# Reading a nanobody's interface with RimM

The starting design is a 116-residue nanobody whose three binding loops, CDR1 to CDR3, rest against a helix and neighboring strands of RimM, a 16S rRNA processing protein from a Bacillota bacterium. All structures and binding outcomes here are computed predictions, not experimental measurements.

Target: MEKITISRPVVWKAVVTDRLREELRQELKLAINRLEMEIQQLEFQSKRVLPELERQNLKRAVEMRQQIEEEKHKRRQALERLTQQMQDVDRLETGEEIARGTLDSWIEVSVGDDFSAKLYAEIVTKDDKVIELREGRPEA

Starting design: EVQLVESGGGLVQAGGSLGLSCSASGLLFSIYAMGWYRQAPGKQREFVARIRSGGRTDYADTVKGRFTISRDNAKNTVYLQMNSLKPEDTAVYYCSSEVGGKVVYWGQGTLVTVSS

This is the structural model for those sequences.
């Protein structure tokens, strides 16, 4: 066997631009919207269910109200964190590289190759265009 | 609830080594620069090391060559390998997350004591 194919991770990095900030903000806005809808659902459930339960079993109604308020509180705390992270995205510096993820790639390894140089690679994008491919560890 | 939780602190002899880690949760880890600061008794908190999301590192002059910062974005974890430790390295070490040149979240700290 003169060569073998192995998998290697490729780090995906993106250059910060106004467009990237907007994409990150949109991802956070979707998460915020989902939490707001969940809070509305809990408020509607409370208004619909608790009056009838209070007539049937006051102790259980108190317990359910407390559970609903705890669930609403958790979601409000998450909203505050997401809102702060939206502001953090605005403060990213244009031109900085951020890691977006890791991709799988396949490479051929042959006798005589510089093995360490083949085990690490990066793809750098700017506004979804590949602007640089790097191989070998970029130790500074 | 953003949490930065340090671990790995303890007592070590001068010349020894110690590895710290900081686990982050509740944030988009990959957009932050992560760092370590330290505070010795009676002194102000000082910068130790930083690793940016893209992997670029910065070190305080007092630790260059002895400390190595690294990060694992898949595990939301930042590490500080401390070698050739000196009694002057004794401090509470704090994990930080930074954006725009400013620390926005701090950990609770872990104590490192270097004895002679």

Numbering runs sequentially along each chain, not by an antibody scheme.

In CDR1, the backbones of Gly26 and Leu28 hydrogen-bond to the target's Gln85, Ile31 packs against its Val89 and Leu92, and Tyr32 bonds to its Asp88. In CDR2, Ser53 and Gly54 meet the target's strands, and Arg52 pairs with its Glu96. CDR3 contributes Val99. Every change below is made in the binder.

## CDR1 and CDR3 along the helix

Q: What does Val99Ile do in CDR3?

A: It ranks lower than the start, which remains the running best. Valine lies against the target's Asp88, Arg91 and Leu92. Isoleucine adds just one carbon, but yields no reliable pose, so the cause is unclear.

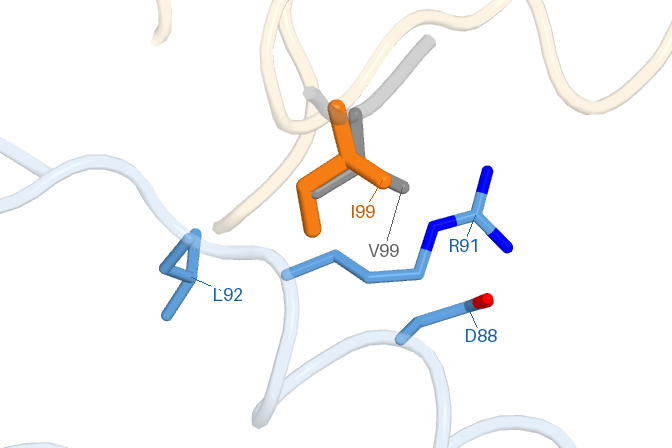
Val99Ile near the target's Asp88, Arg91 and Leu92, with the old side chain gray, the new one orange and target residues blue. Dashes in these pictures mark polar contacts in a single prediction; the description keeps to bonds found in a majority of the models.

Q: How does Gly26Asp/Val104Pro fare?

A: The calculation favors it, and it becomes the running best. Gly26 offered only a backbone bond to the target's Gln85; Asp26 packs there and forms a salt bridge with the target's Arg81. Binder Leu27 gains contacts, Arg52 loses its salt bridge, and Pro104 makes no lasting contact. The new charge pair plausibly helps, though neither change is tested alone.

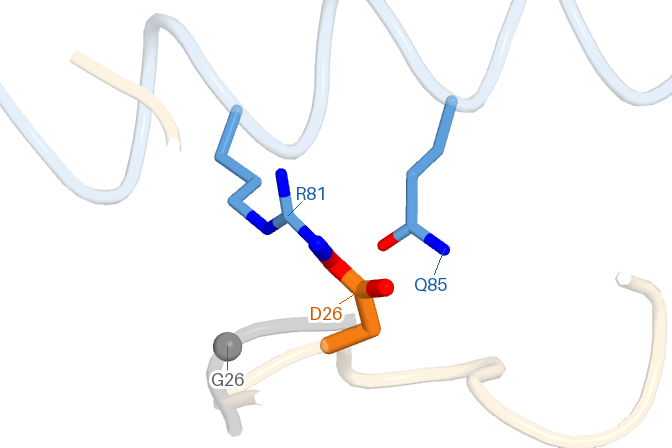
Gly26Asp with the target's Arg81 and Gln85.

Q: What about Tyr105Asp, in CDR3?

A: It is predicted to stabilize the complex and is carried forward. Tyrosine packed against the target's Gln84 and bonded to its Asp88, whereas aspartate holds no steady contact in this model. Binder Lys102, however, now pairs with that Asp88 and lies along the target's Arg91, so the benefit may be indirect.

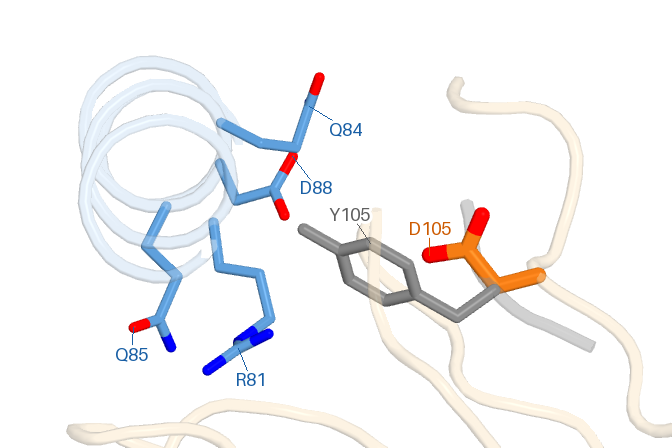
Tyr105Asp with the target's Arg81, Gln84, Gln85 and Asp88.

## The strand edge and the helical face

Q: How does Ser30Thr/Thr57Asn/Lys102Arg compare?

A: It ranks higher and becomes the running best. Thr30 keeps serine's bond to the backbone of the target's Ala99 and adds packing, presumably through its methyl group. Asn57 makes no steady contact. Arg102 retains the salt bridge to the target's Asp88, although its charge sits near Arg81 and Arg91. In this design, binder Asp105 also pairs with the target's Arg81. The credit cannot be divided among the changes.

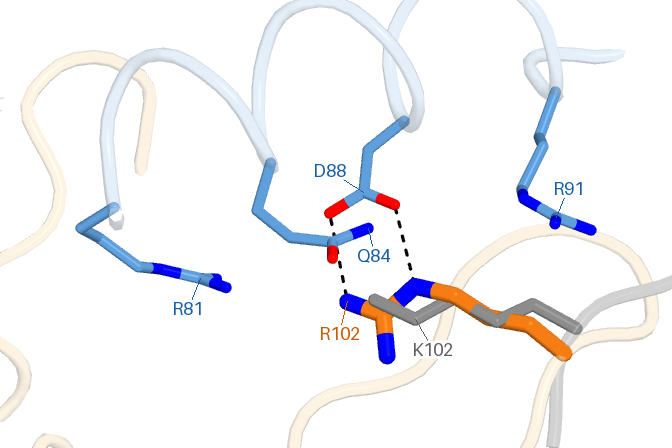
Lys102Arg with the target's Arg81, Gln84, Asp88 and Arg91.

Q: What happens with Gly54Thr/Arg102Tyr?

A: The calculation strongly disfavors it, so it is dropped. No dependable pose emerges. Gly54's backbone bonded to the target's Lys13 and Glu97, an arrangement a branched side chain might disturb, and tyrosine lacks the charge that paired with the target's Asp88.

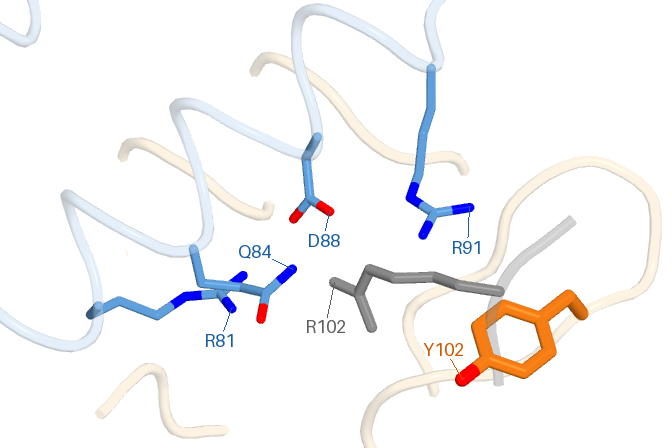
Arg102Tyr laid onto the earlier pose, with the target's Arg81, Asp88 and Arg91.

Q: And Asp26Tyr/Val99His?

A: It is a poorer predicted binder, and the running best stands. His99 keeps valine's packing, reaches the target's Leu92 and bonds to the backbone of its Asp88. Tyr26 still touches the target's Gln85 but gives up the Arg81 salt bridge, and binder Tyr32 and Asp105 also release that arginine. These losses may outweigh histidine's additions.

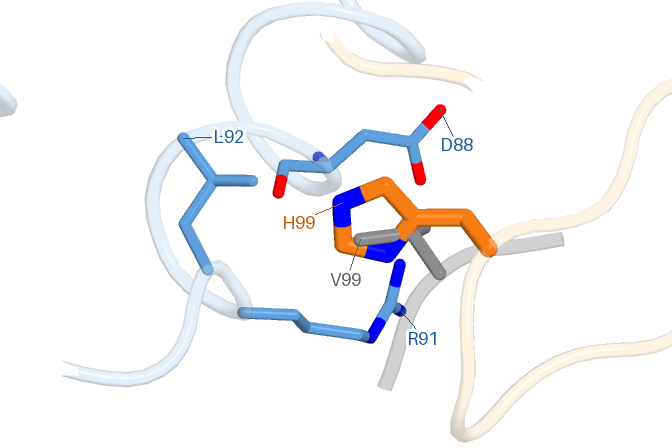
Val99His with the target's Asp88, Arg91 and Leu92.

Q: Where does Asp26Gly/Arg102Gly/Asp105Tyr land?

A: It ranks far lower and is set aside. Three salt bridges disappear, two to the target's Arg81 and one to its Asp88. Gly26 and Tyr105 recover their original hydrogen bonds, which apparently cannot compensate, while Gly102 only grazes the target's Arg91.

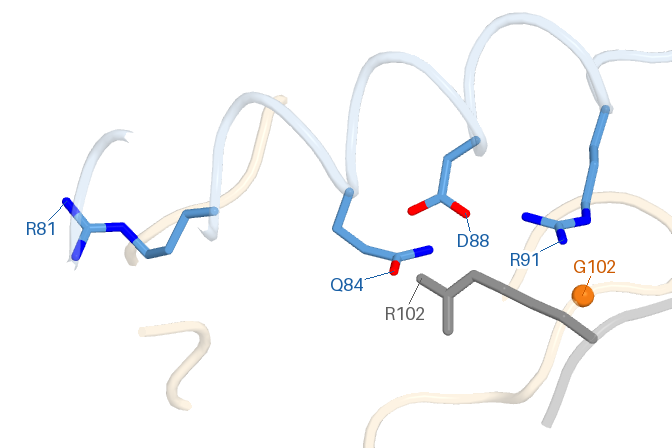
Arg102Gly with the target's Arg81, Gln84, Asp88 and Arg91.

## Packing and charge in CDR1 and its neighbors

Q: What follows from Leu28Phe/Tyr32Val/Arg102Lys?

A: It is predicted to destabilize the complex greatly and is not kept. The model cannot place it with confidence. Binder Leu28 sat against the target's Leu24 and Leu28, and Tyr32 bonded to the target's Arg81, Gln85 and Asp88. Valine's side chain can make none of those bonds, so it is a likely suspect; Lys102 was tolerated earlier.

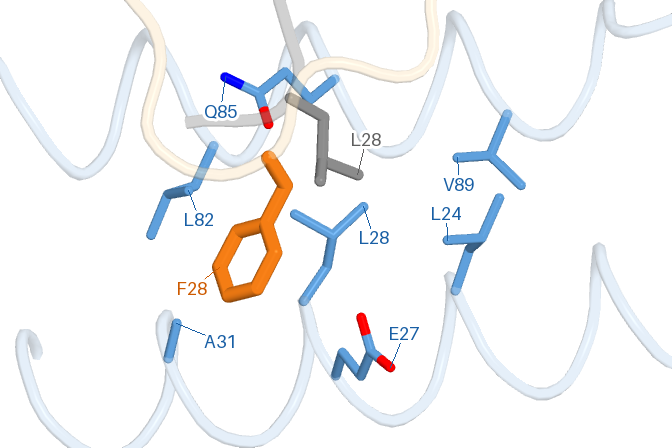
Leu28Phe with target residues including Leu24, Leu28, Leu82 and Gln85.

Q: What does Val99Ile do on the present running best?

A: It again ranks lower, and valine stays. This time there is a pose: isoleucine keeps the packing against the target's Asp88 and Arg91 and adds Leu92. The contacts do not explain the decline, though the site may suit a compact side chain.

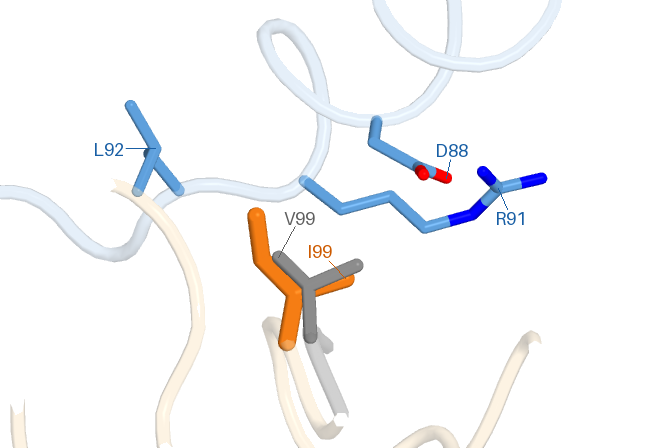
Val99Ile with the target's Asp88, Arg91 and Leu92.

Q: How does Asp26Ser/Tyr59Asp/Gly100His perform?

A: The calculation disfavors it, leaving the running best in place. Ser26 bonds to the target's Gln85 but has no charge for its Arg81, which binder Tyr32 and Asp105 also leave. His100 touches the target's Glu93, and position 59 has no steady contact before or after. The weakened hold on the arginine is a plausible cause.

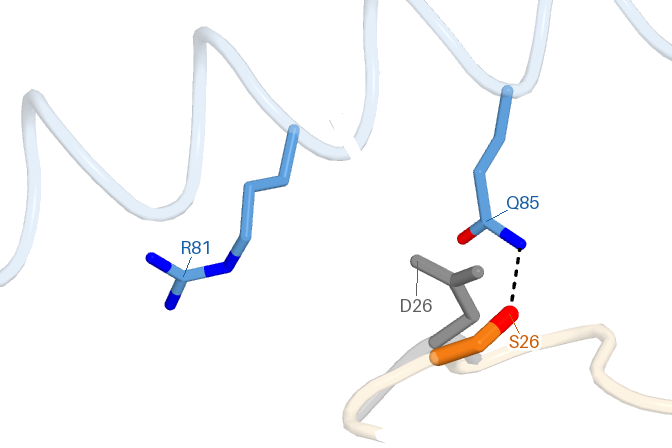
Asp26Ser with the target's Arg81 and Gln85.

Q: What about Phe29Val/Tyr32Leu/Gly100Lys?

A: It is a much poorer predicted binder, has no trustworthy pose and is discarded. Phe29 and Gly100 only brushed the target, though they may shape their loops. Leucine lacks the ring and hydroxyl with which Tyr32 engaged the target's helix, perhaps the largest loss.

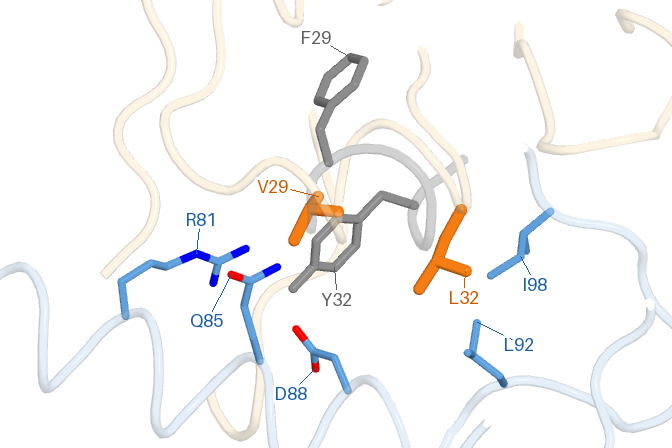
Tyr32Leu/Phe29Val laid onto the earlier pose, with target residues including Arg81, Gln85 and Asp88.

Q: How does Asp26Gly/Val99Leu compare?

A: It ranks far lower and is not adopted. Glycine removes a charged partner for the target's Arg81, and leucine adds bulk where valine met the target's Asp88 and Arg91. Without a credible pose, either could be responsible.

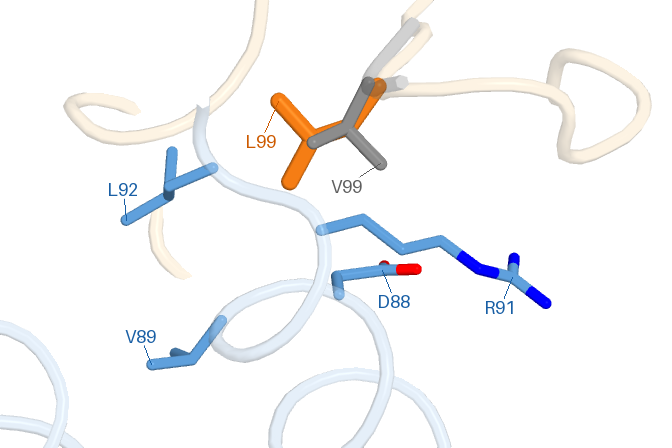
Val99Leu with the target's Asp88, Val89, Arg91 and Leu92.

Q: What does Asp26Asn/Gly100Glu bring?

A: It is predicted to destabilize the complex, so the running best holds. Asparagine resembles aspartate without the charge: it loses the target's Arg81 and only skims Gln85. Binder Leu27 and Tyr32 lose hydrogen bonds too. Glu100 places a negative charge near the target's Glu93, so both changes may be costly.

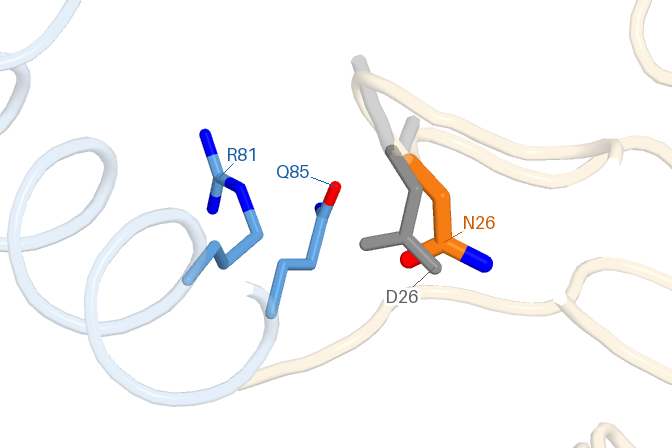
Asp26Asn with the target's Arg81 and Gln85.

Q: How does Leu28Phe/Asn57Lys fare?

A: It ranks lower and is left behind. Phe28 keeps leucine's contacts and adds the target's Glu27, while Lys57 reaches the target's terminal Ala140. Binder Gln3 loses the target's Arg81, however, and Tyr32 loses its bond to Gln85. The larger ring may shift CDR1.

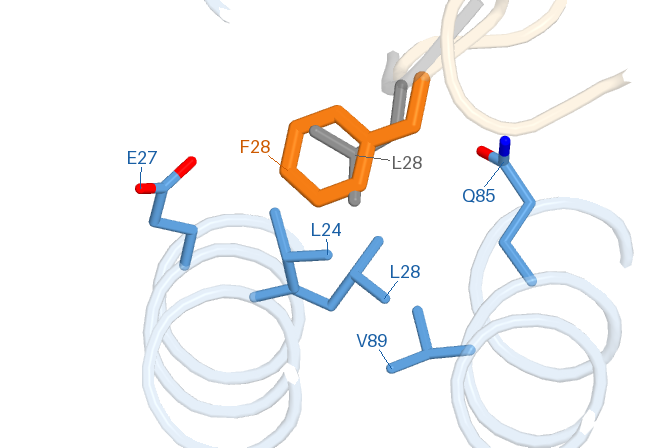
Leu28Phe with the target's Leu24, Glu27, Leu28 and Gln85.

Q: What happens with Asp26Gly/Thr30Ser?

A: It is strongly disfavored by the calculation and goes no further. Gly26 trades the salt bridge with the target's Arg81 for a backbone bond to Gln85, and Ser30 scarcely reaches the target's Ala99. Binder Leu28 and Tyr32 also shed contacts, suggesting that CDR1 loosens along its length.

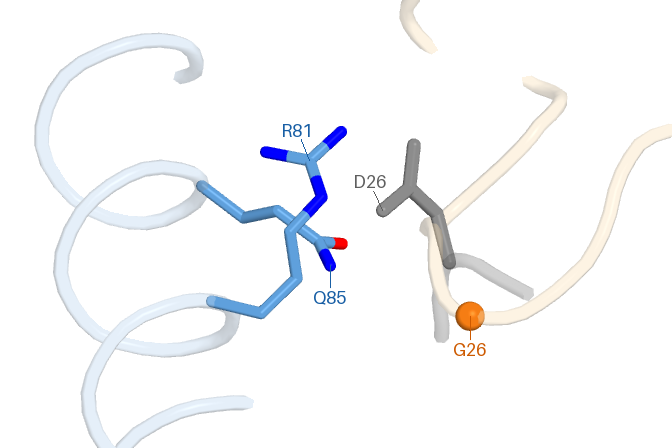
Asp26Gly with the target's Arg81 and Gln85.

Q: And Asp26Gly/Asp105Tyr?

A: It is a far poorer predicted binder, and the running best is unchanged. Both salt bridges to the target's Arg81 vanish, Tyr105 only brushes the helix, and binder Gln3 and Leu27 lose contacts. Arg102 remains, so retaining it evidently does not make up for losing both aspartates.

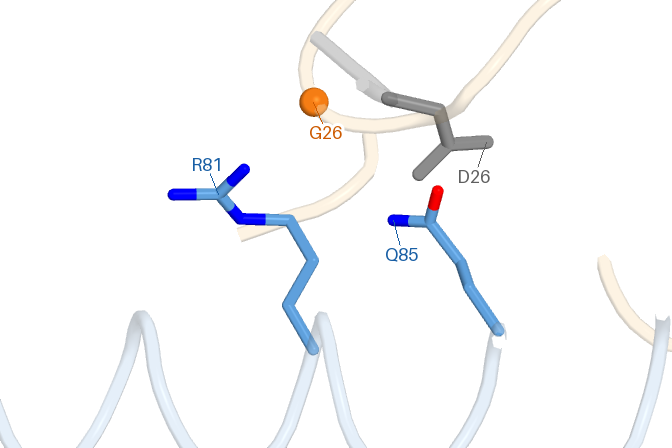
Asp26Gly with the target's Arg81 and Gln85.

## The whole interface

The best design overall is Gly26Asp/Ser30Thr/Thr57Asn/Lys102Arg/Val104Pro/Tyr105Asp, from the fourth trial. It ranks far higher than the start, and its interface is predicted with moderate confidence.

Final design: EVQLVESGGGLVQAGGSLGLSCSASDLLFTIYAMGWYRQAPGKQREFVARIRSGGRNDYADTVKGRFTISRDNAKNTVYLQMNSLKPEDTAVYYCSSEVGGRVPDWGQGTLVTVSS

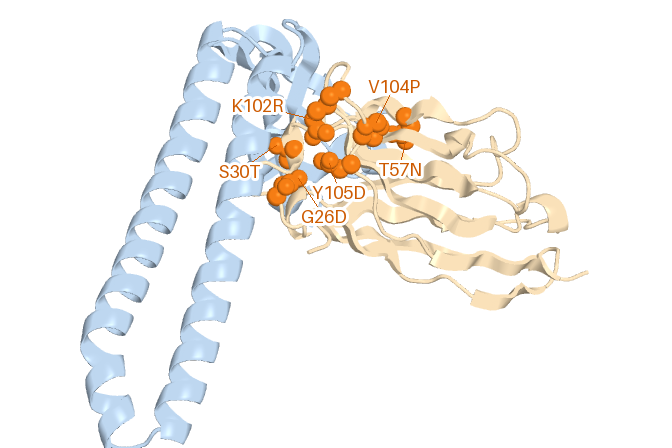
The final complex, with the target pale blue, the binder pale orange and side chains that differ from the start as orange spheres.

The predictions favor charge matching along the target's helix: aspartates at binder positions 26 and 105 for Arg81, and a positive side chain at 102 for Asp88. Every variant that replaces Asp26 ranks below the running best, although each carries other changes.

Around these charges, the favored design uses Tyr32 to bond along the helix, Leu27, Leu28 and Ile31 to cover the target's hydrophobic side chains, and a compact Val99. Thr30, Ser53 and Gly54 bond to the target's strands.

The calculations argue against isoleucine at binder position 99. Less directly, from combined changes, they discourage other large residues there, neutral residues at 26, aliphatic replacements for Tyr32, phenylalanine at 28, threonine at 54 and a negative charge beside the target's Glu93.